Student: What is the target, and where does the binder sit on it?

Tutor: It is a DUF1844 domain-containing protein from Actinomycetota. The site spans two helical stretches and a short loop, mixing charged side chains with small hydrophobic patches. Every structure and outcome here is a computed prediction, untested by experiment.

Student: The target sequence is: MSGTSSDEARDIAEVPAVEVINTVAVHLLSAAAVKCGLADDPESQLDLDEARKLINALAGLVTASAPELGDHHARALRDGLRTVQLAFREASHFPDEPGKGPGEKWTGPVN

The starting binder is an antibody Fv: VH: EVQLVESGGGLVQPGKSLKLSCEASGFTFIIYIDHWVRQAPGRGLESVAYILNEYILKKYADAVKGRFTVSRDNAKNLLFLQMNILKSEDTAMYYCARKHFGIYYWGQGTMVTVSS VL: DIQMTQSPSSLPASLGDRVTINCQASQDIDEYLNWYQQKPGKAPKLLIYYADELADGVPSRFSGSGSGRDSSFTISSLESEDIGSYYCQQSFNFLITFGPGTKLEIK

Backbone model:
Amino acid sequence: MSGTSSDEARDIAEVPAVEVINTVAVHLLSAAAVKCGLADDPESQLDLDEARKLINALAGLVTASAPELGDHHARALRDGLRTVQLAFREASHFPDEPGKGPGEKWTGPVN
Amino acid sequence: EVQLVESGGGLVQPGKSLKLSCEASGFTFIIYIDHWVRQAPGRGLESVAYILNEYILKKYADAVKGRFTVSRDNAKNLLFLQMNILKSEDTAMYYCARKHFGIYYWGQGTMVTVSS
Amino acid sequence: DIQMTQSPSSLPASLGDRVTINCQASQDIDEYLNWYQQKPGKAPKLLIYYADELADGVPSRFSGSGSGRDSSFTISSLESEDIGSYYCQQSFNFLITFGPGTKLEIK
């Protein structure tokens, strides 16, 4: 109950659902990218156990919400999801079998 | 505005080395997927290498494996291509490119000529 | 590696013509295909990404279509500044590959 000191200009009751979904998806993508070593400090940030959790969550969200997001947003999020899935596979010492990698329950095999 | 600028090209003899640099500026992306792409005179575009991070996520075209090394210094916004044991078939314009989702941003290129 | 082919390799055309360039990948690449224009001595300029999305600042006479293995690029009415080489490029994998190019010339 401390929303009055927030930098947020908008009441969440007024934010359209697709905007909330897109924001959460972008955060999951950003976090997954960091844990896959795609950001500024890969040596300290790479953590494939954490990346797997984030990619699974992102894949489920994007798959469930793609019809509501619109073509432009959905295409970008799917491309981003595929990017982190491929990076995860390349960083893995023992890559998952096709269809068994993070998010592939929803997307199918990425290779 | 985003910008990539290559440098370090020139004329070198076969068997020698050369290091190319690419300075990136104006990018606010969190994902850094960078490429070196070359184009021999009168020929098409050919990928040379890509880098997702400095440690393990790098790959090379077969023609340059074992001779070229891609690297990146994110703090300085620099991408590098170390080219060893140069051959005449390495003569080309060398471009750096940075991917952001479906879009690739390109530098203007730097020319490498390998000739006796 | 994903091999890309293009046809035709050379395309003489007249001003005002509708021209089409075709691109084929050696495997399904979904919508992850870009089209570039290249002028002599210049870097490639992105025209189309995601097979059919027009890049910012690119005239609407340019368009793309396709998915899977087959894609095409169309200029609805050729203008003199459209002279140059055109390349398709897959972004399905990190090791990106290009078609061999199509040289578009005014006849």

Tutor: Numbering runs sequentially along each chain. HC and LC mark the binder's heavy and light chains, and unmarked residues belong to the target. Each step is compared with the reference, the best design so far.

Student: Does the HC Leu57Tyr variant retain less affinity than the starting reference?

Tutor: No, it is predicted to retain about the same. In CDR-H2, leucine and tyrosine both rest against Glu90 and Ala91, so the ring finds no new partner. The reference stays.

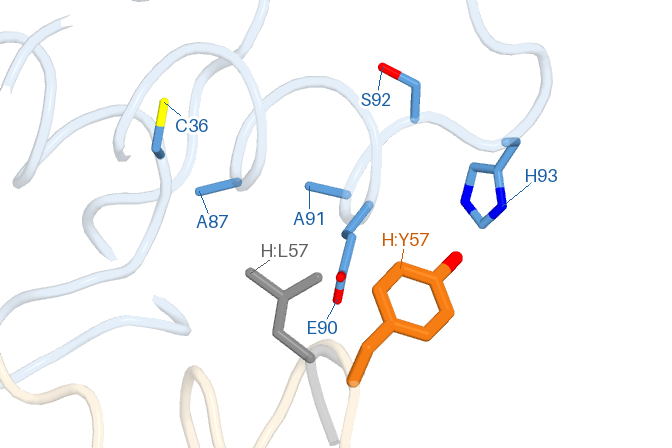
HC Leu57Tyr near Ala87, Glu90 and Ala91, with the old side chain gray, the new one orange and target residues blue. Here and below, any dashes link polar atoms that lie close in one sampled model; only those that persist from model to model count as bonds in the text.

Student: Does HC Tyr32Ser/LC Asp52Ser improve complementarity?

Tutor: No, predicted binding worsens sharply. HC Tyr32, in CDR-H1, lies against Asp40 and shares a backbone hydrogen bond with Leu38, while LC Asp52, in CDR-L2, forms a salt bridge with Arg75. Neither serine keeps a steady contact, and either loss could be responsible.

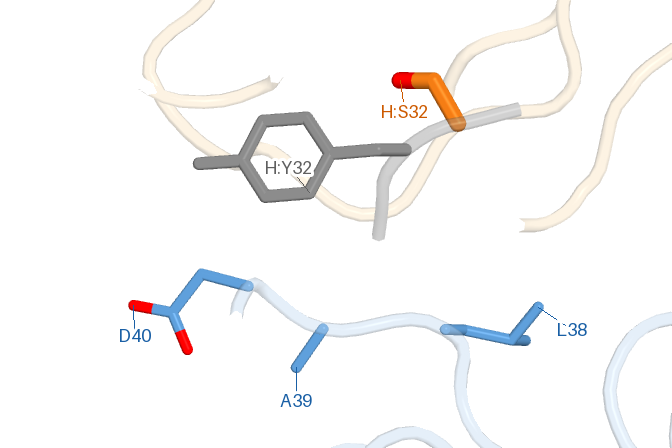
HC Tyr32Ser beside Leu38, Ala39 and Asp40.

Student: How would you tag HC Ile56Thr: better, worse or tie?

Tutor: Better, in the prediction, so it becomes the reference. This CDR-H2 isoleucine touches Ala91, whereas threonine has no stable partner. The contacts don't explain the gain.

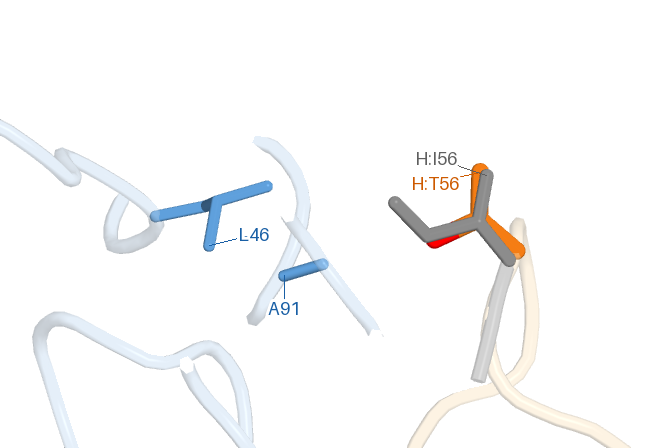
HC Ile56Thr with Leu46 and Ala91.

Student: Would I regret ordering HC Ile30Tyr/LC Phe92Leu?

Tutor: Probably; predicted binding gets worse. HC Ile30 only grazes the target, while tyrosine presses on Val34 and Ala39, and neighboring CDR-H1 residues lose hold of Leu38. In CDR-L3, leucine preserves the contacts with Arg82. The bulky tyrosine may displace its loop, but this pair cannot establish that.

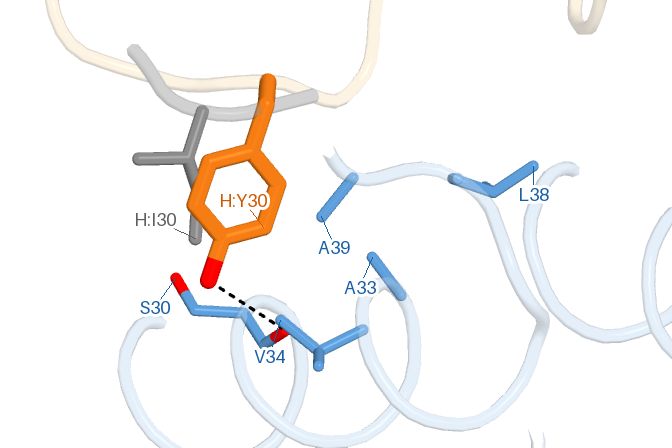
HC Ile30Tyr near Val34, Leu38 and Ala39.

Student: If the binder carried HC Tyr55Arg, would binding get stronger?

Tutor: No, it is expected to stay about the same. The CDR-H2 tyrosine covers Pro42 and Glu43 and hydrogen-bonds to the latter. Arginine gives up Pro42 but forms a salt bridge with Glu43, apparently an even trade. The reference stays.

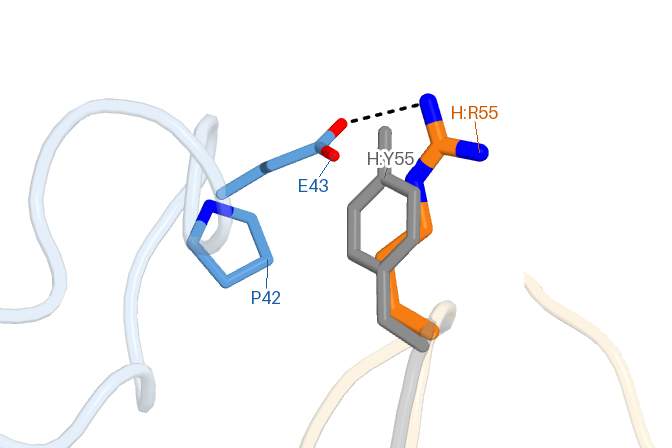
HC Tyr55Arg beside Pro42 and Glu43.

Student: Is the effect of HC Tyr50Ile on affinity positive, negative or null?

Tutor: Essentially null, as modelled, so it isn't kept. Isoleucine loses this CDR-H2 tyrosine's packing and hydrogen bond with Glu90. HC Lys59 picks up a salt bridge to that glutamate, which may compensate.

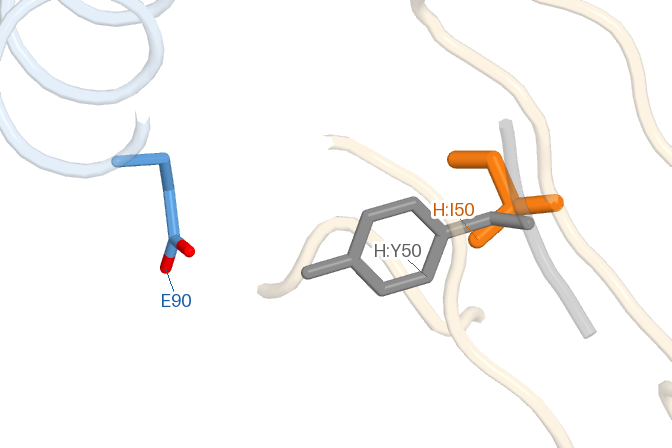
HC Tyr50Ile with Glu90.

Student: Does LC Tyr50Ala retain less affinity than the reference?

Tutor: Yes, far less is predicted. This CDR-L2 tyrosine lies across Arg75, Ala76 and Asp79, hydrogen-bonding to Asp79 and, through backbone, to Arg75. Alanine merely brushes Arg75. A broad ring with a hydroxyl seems well suited to this stretch of helix.

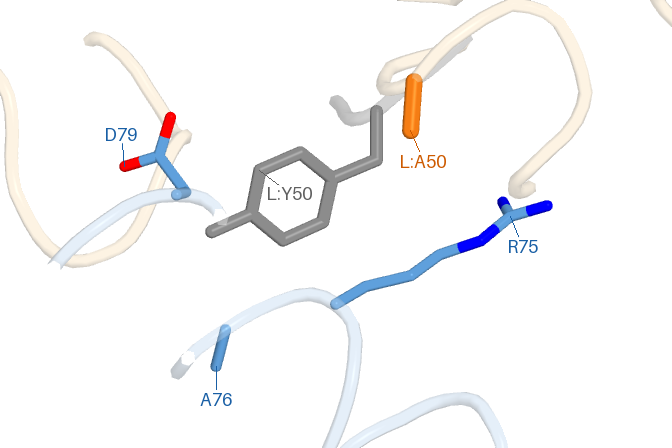
LC Tyr50Ala beside Arg75, Ala76 and Asp79.

Student: Does LC Glu31Phe make for a better fit?

Tutor: Yes, predicted binding improves, and this becomes the reference. The CDR-L1 glutamate forms a salt bridge with Arg75, while phenylalanine lies against both Arg75 and Arg78. Arginine offers a flat charged group and a hydrocarbon stem, so a ring against two of them may outweigh one ion pair.

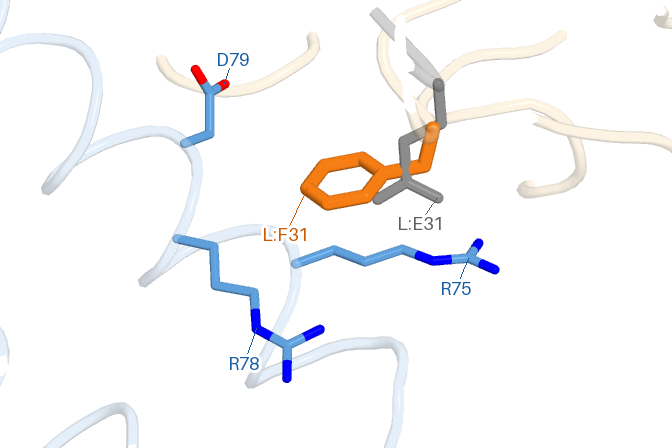
LC Glu31Phe near Arg75, Arg78 and Asp79.

Student: Better, worse or tie for LC Phe92Leu alone?

Tutor: A predicted tie, leaving the reference as it is. Both residues pack against Arg82, and their backbone hydrogen bond needs no ring. That points toward HC Ile30Tyr as the trouble in the earlier pair.

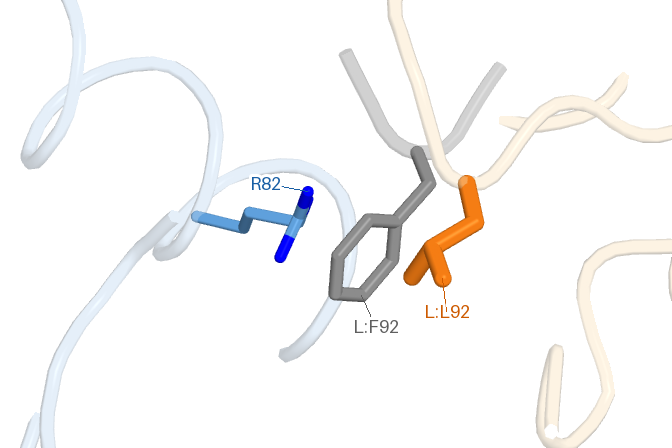
LC Phe92Leu beside Arg82.

Student: Is LC Phe31Gly an order I'd regret?

Tutor: Probably; computed binding gets worse. Glycine has no side chain to lay against Arg75 and Arg78, and LC Tyr50 also loses its hydrogen bond to Arg75. This supports the value of the ring.

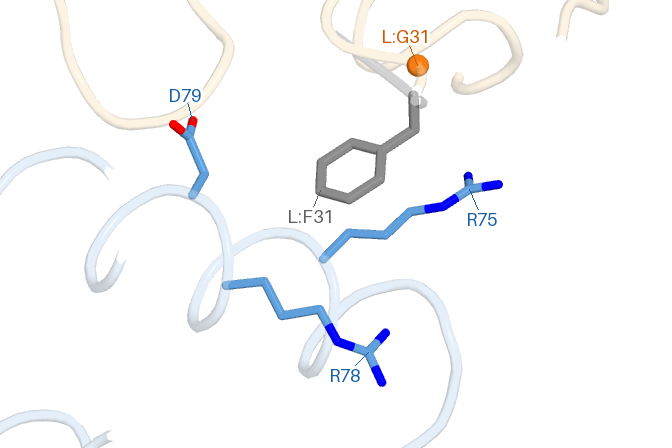
LC Phe31Gly near Arg75, Arg78 and Asp79.

Student: Would HC Phe101Tyr/LC Phe94Gly strengthen binding?

Tutor: No, it is predicted to weaken. In CDR-H3, tyrosine keeps phenylalanine's contacts with Leu29 and Ala76. In CDR-L3, glycine abandons Thr83, Leu86 and Glu90. That lost packing is the likelier cause, though the added hydroxyl could also matter.

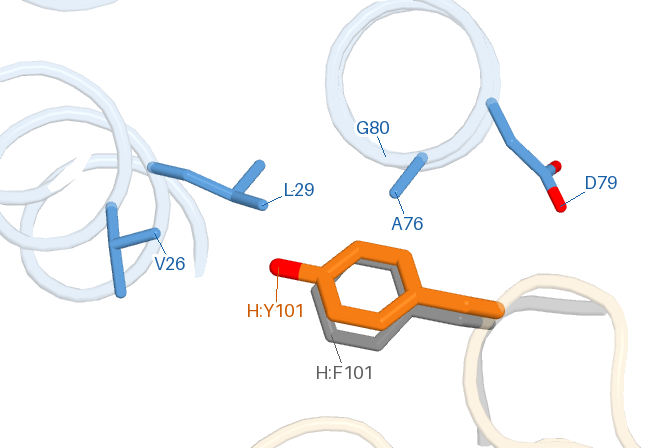
HC Phe101Tyr near Leu29, Ala76 and Gly80.

Student: Is HC Leu57Met/LC Glu53Phe positive, negative or null?

Tutor: Positive, by prediction, and both swaps enter the reference. Flexible methionine keeps Glu90 and Ala91 and also reaches Ala87. In CDR-L2, phenylalanine trades a hydrogen bond to His72 and a salt bridge with Arg75 for packing across Asp71, His72 and Arg75. Both spread over more of the target, so neither gets sole credit.

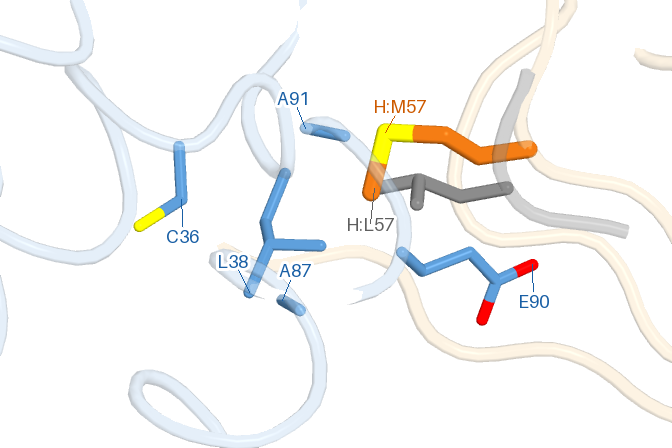
HC Leu57Met near Ala87, Glu90 and Ala91.

Student: Does LC Phe31Arg hold less affinity than this reference?

Tutor: Yes, much less in the model. The ring's packing on Arg75 and Arg78 disappears, and arginine finds no lasting contact. A positive charge beside those two is plausibly repelled.

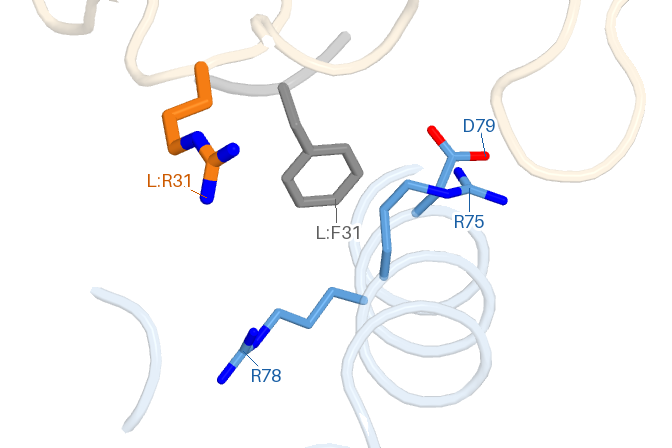
LC Phe31Arg near Arg75, Arg78 and Asp79.

Student: Does HC Gly102Lys/LC Phe31Gln improve complementarity?

Tutor: No, modelled binding worsens. In CDR-H3, lysine touches Ala76 but loses glycine's backbone hydrogen bond to Asp79. Glutamine hydrogen-bonds to Arg75 in place of the ring's packing on both arginines. That fits a preference for the ring, although lysine may share the blame.

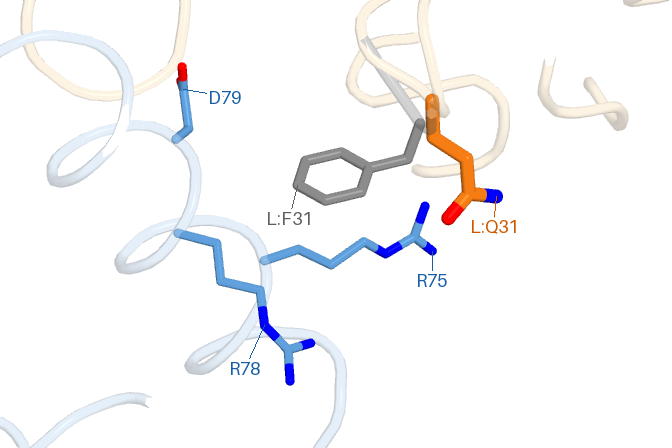
LC Phe31Gln near Arg75, Arg78 and Asp79.

Student: Which tag does LC Asp52Glu get: better, worse or tie?

Tutor: A tie is predicted, so aspartate stays. Either acid forms the salt bridge with Arg75. The longer glutamate also approaches the like charge of Asp71, with no evident net cost.

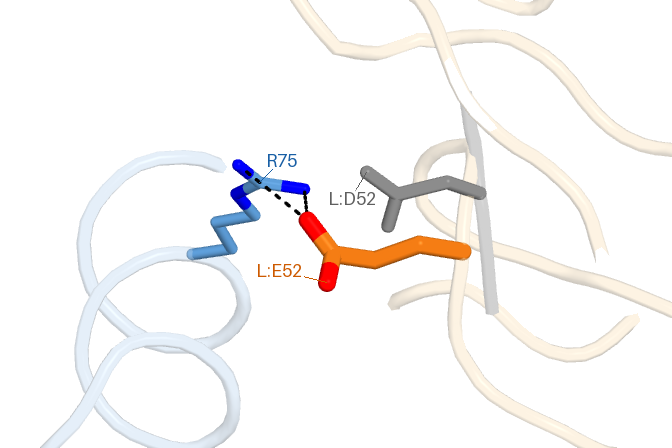
LC Asp52Glu beside Arg75.

Student: Would I be sorry to order HC Leu52Lys/Tyr55Arg?

Tutor: Probably; expected binding gets worse. HC Leu52, in CDR-H2, spans Leu38 and Ala87. Lysine keeps Leu38 but exchanges Ala87 for a salt bridge with Glu90, and arginine again leaves Pro42 and pairs with Glu43. Since HC Tyr55Arg alone is neutral on an earlier reference, lysine in a hydrophobic spot is the main suspect.

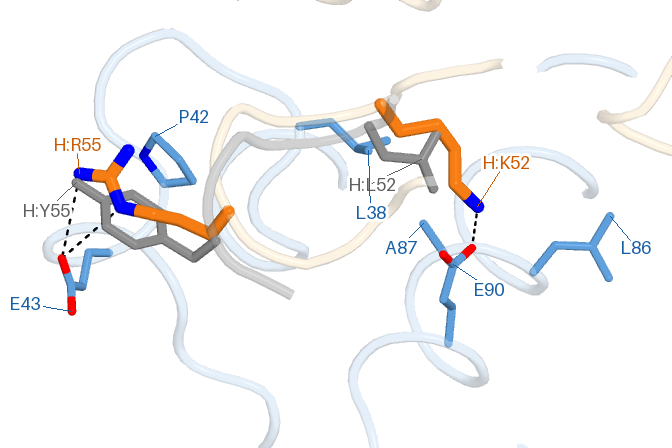
HC Leu52Lys/Tyr55Arg near Leu38, Pro42, Glu43, Ala87 and Glu90.

Student: On the present reference, would LC Phe92Leu strengthen binding?

Tutor: No, predicted binding stays about the same, and it isn't kept. The Arg82 contacts survive again. CDR-H1 loses its hold on Leu38 here too, so that shift alone need not signal a poorer design.

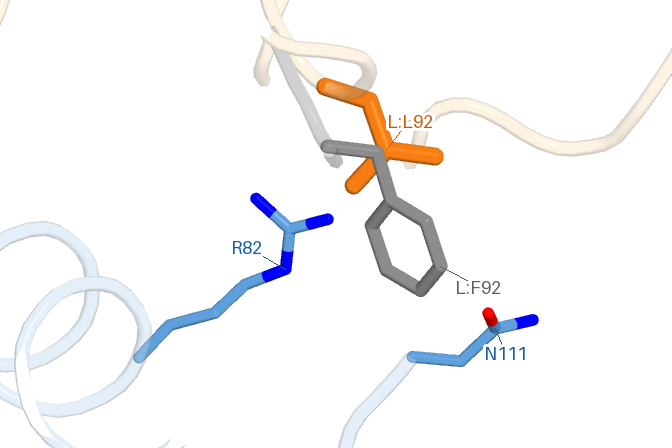
LC Phe92Leu with Arg82 and Asn111.

Student: Is HC Leu52Lys/LC Phe53Trp positive, negative or null?

Tutor: Strongly negative, as computed. Lysine again swaps Ala87 for Glu90. Tryptophan keeps the packing on Asp71, His72 and Arg75 and adds a hydrogen bond to Asp71, while LC Asp52 ends up near that same acid. Lysine is common to both weakened pairs, but neither isolates it, and the contacts don't clearly explain so large a drop.

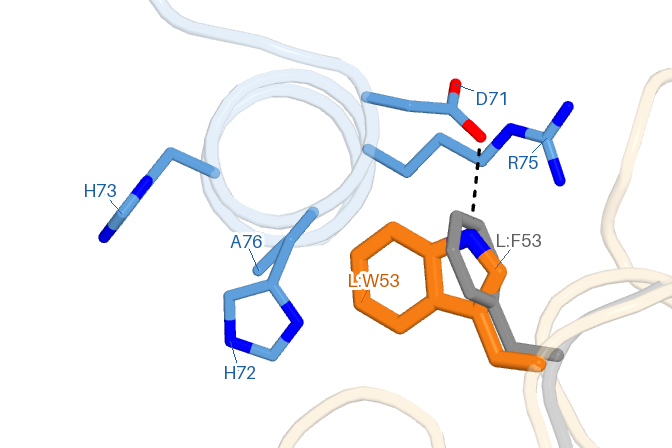
LC Phe53Trp near Asp71, His72 and Arg75.

Student: Which design comes out best overall?

Tutor: The one carrying HC Ile56Thr/Leu57Met and LC Glu31Phe/Glu53Phe, which is predicted to bind far better than the start.

Its sequence is: VH: EVQLVESGGGLVQPGKSLKLSCEASGFTFIIYIDHWVRQAPGRGLESVAYILNEYTMKKYADAVKGRFTVSRDNAKNLLFLQMNILKSEDTAMYYCARKHFGIYYWGQGTMVTVSS VL: DIQMTQSPSSLPASLGDRVTINCQASQDIDFYLNWYQQKPGKAPKLLIYYADFLADGVPSRFSGSGSGRDSSFTISSLESEDIGSYYCQQSFNFLITFGPGTKLEIK

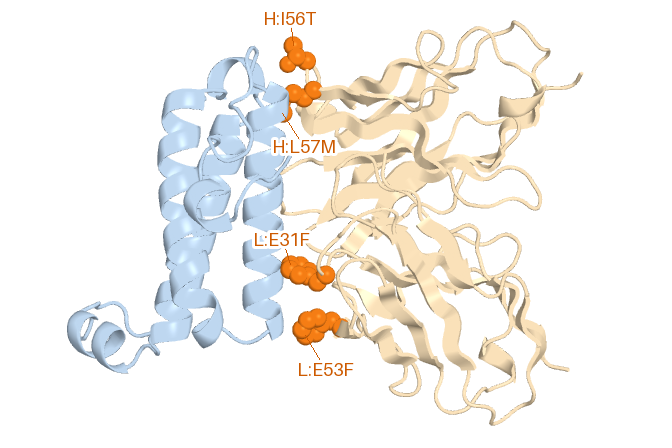
The final complex, with the target pale blue, the binder pale orange and side chains that differ from the start as orange spheres.

Student: So what does this target want from a binder?

Tutor: The predictions favor aromatic rings along the helix from Asp71 to Asp79, most clearly LC Tyr50 and LC Phe31. LC Phe53 joins them, though its gain comes paired with HC Met57. Either acid at LC position 52 serves Arg75, and HC Lys99 and HC Gly102 engage Asp79.

Elsewhere they favor hydrophobic side chains at HC Leu52, HC Met57 and LC Phe94 around Ala87, with HC Tyr32 against the target's loop and threonine over isoleucine at HC position 56. HC positions 50 and 55 and LC position 92 tolerate the alternatives tried.

They argue against shrinking LC Tyr50 or LC Phe31, against positive charge beside Arg75 and Arg78, and, less certainly, against HC Lys52, HC Tyr30 and LC Gly94. On this surface, a new salt bridge is no assurance of better predicted binding.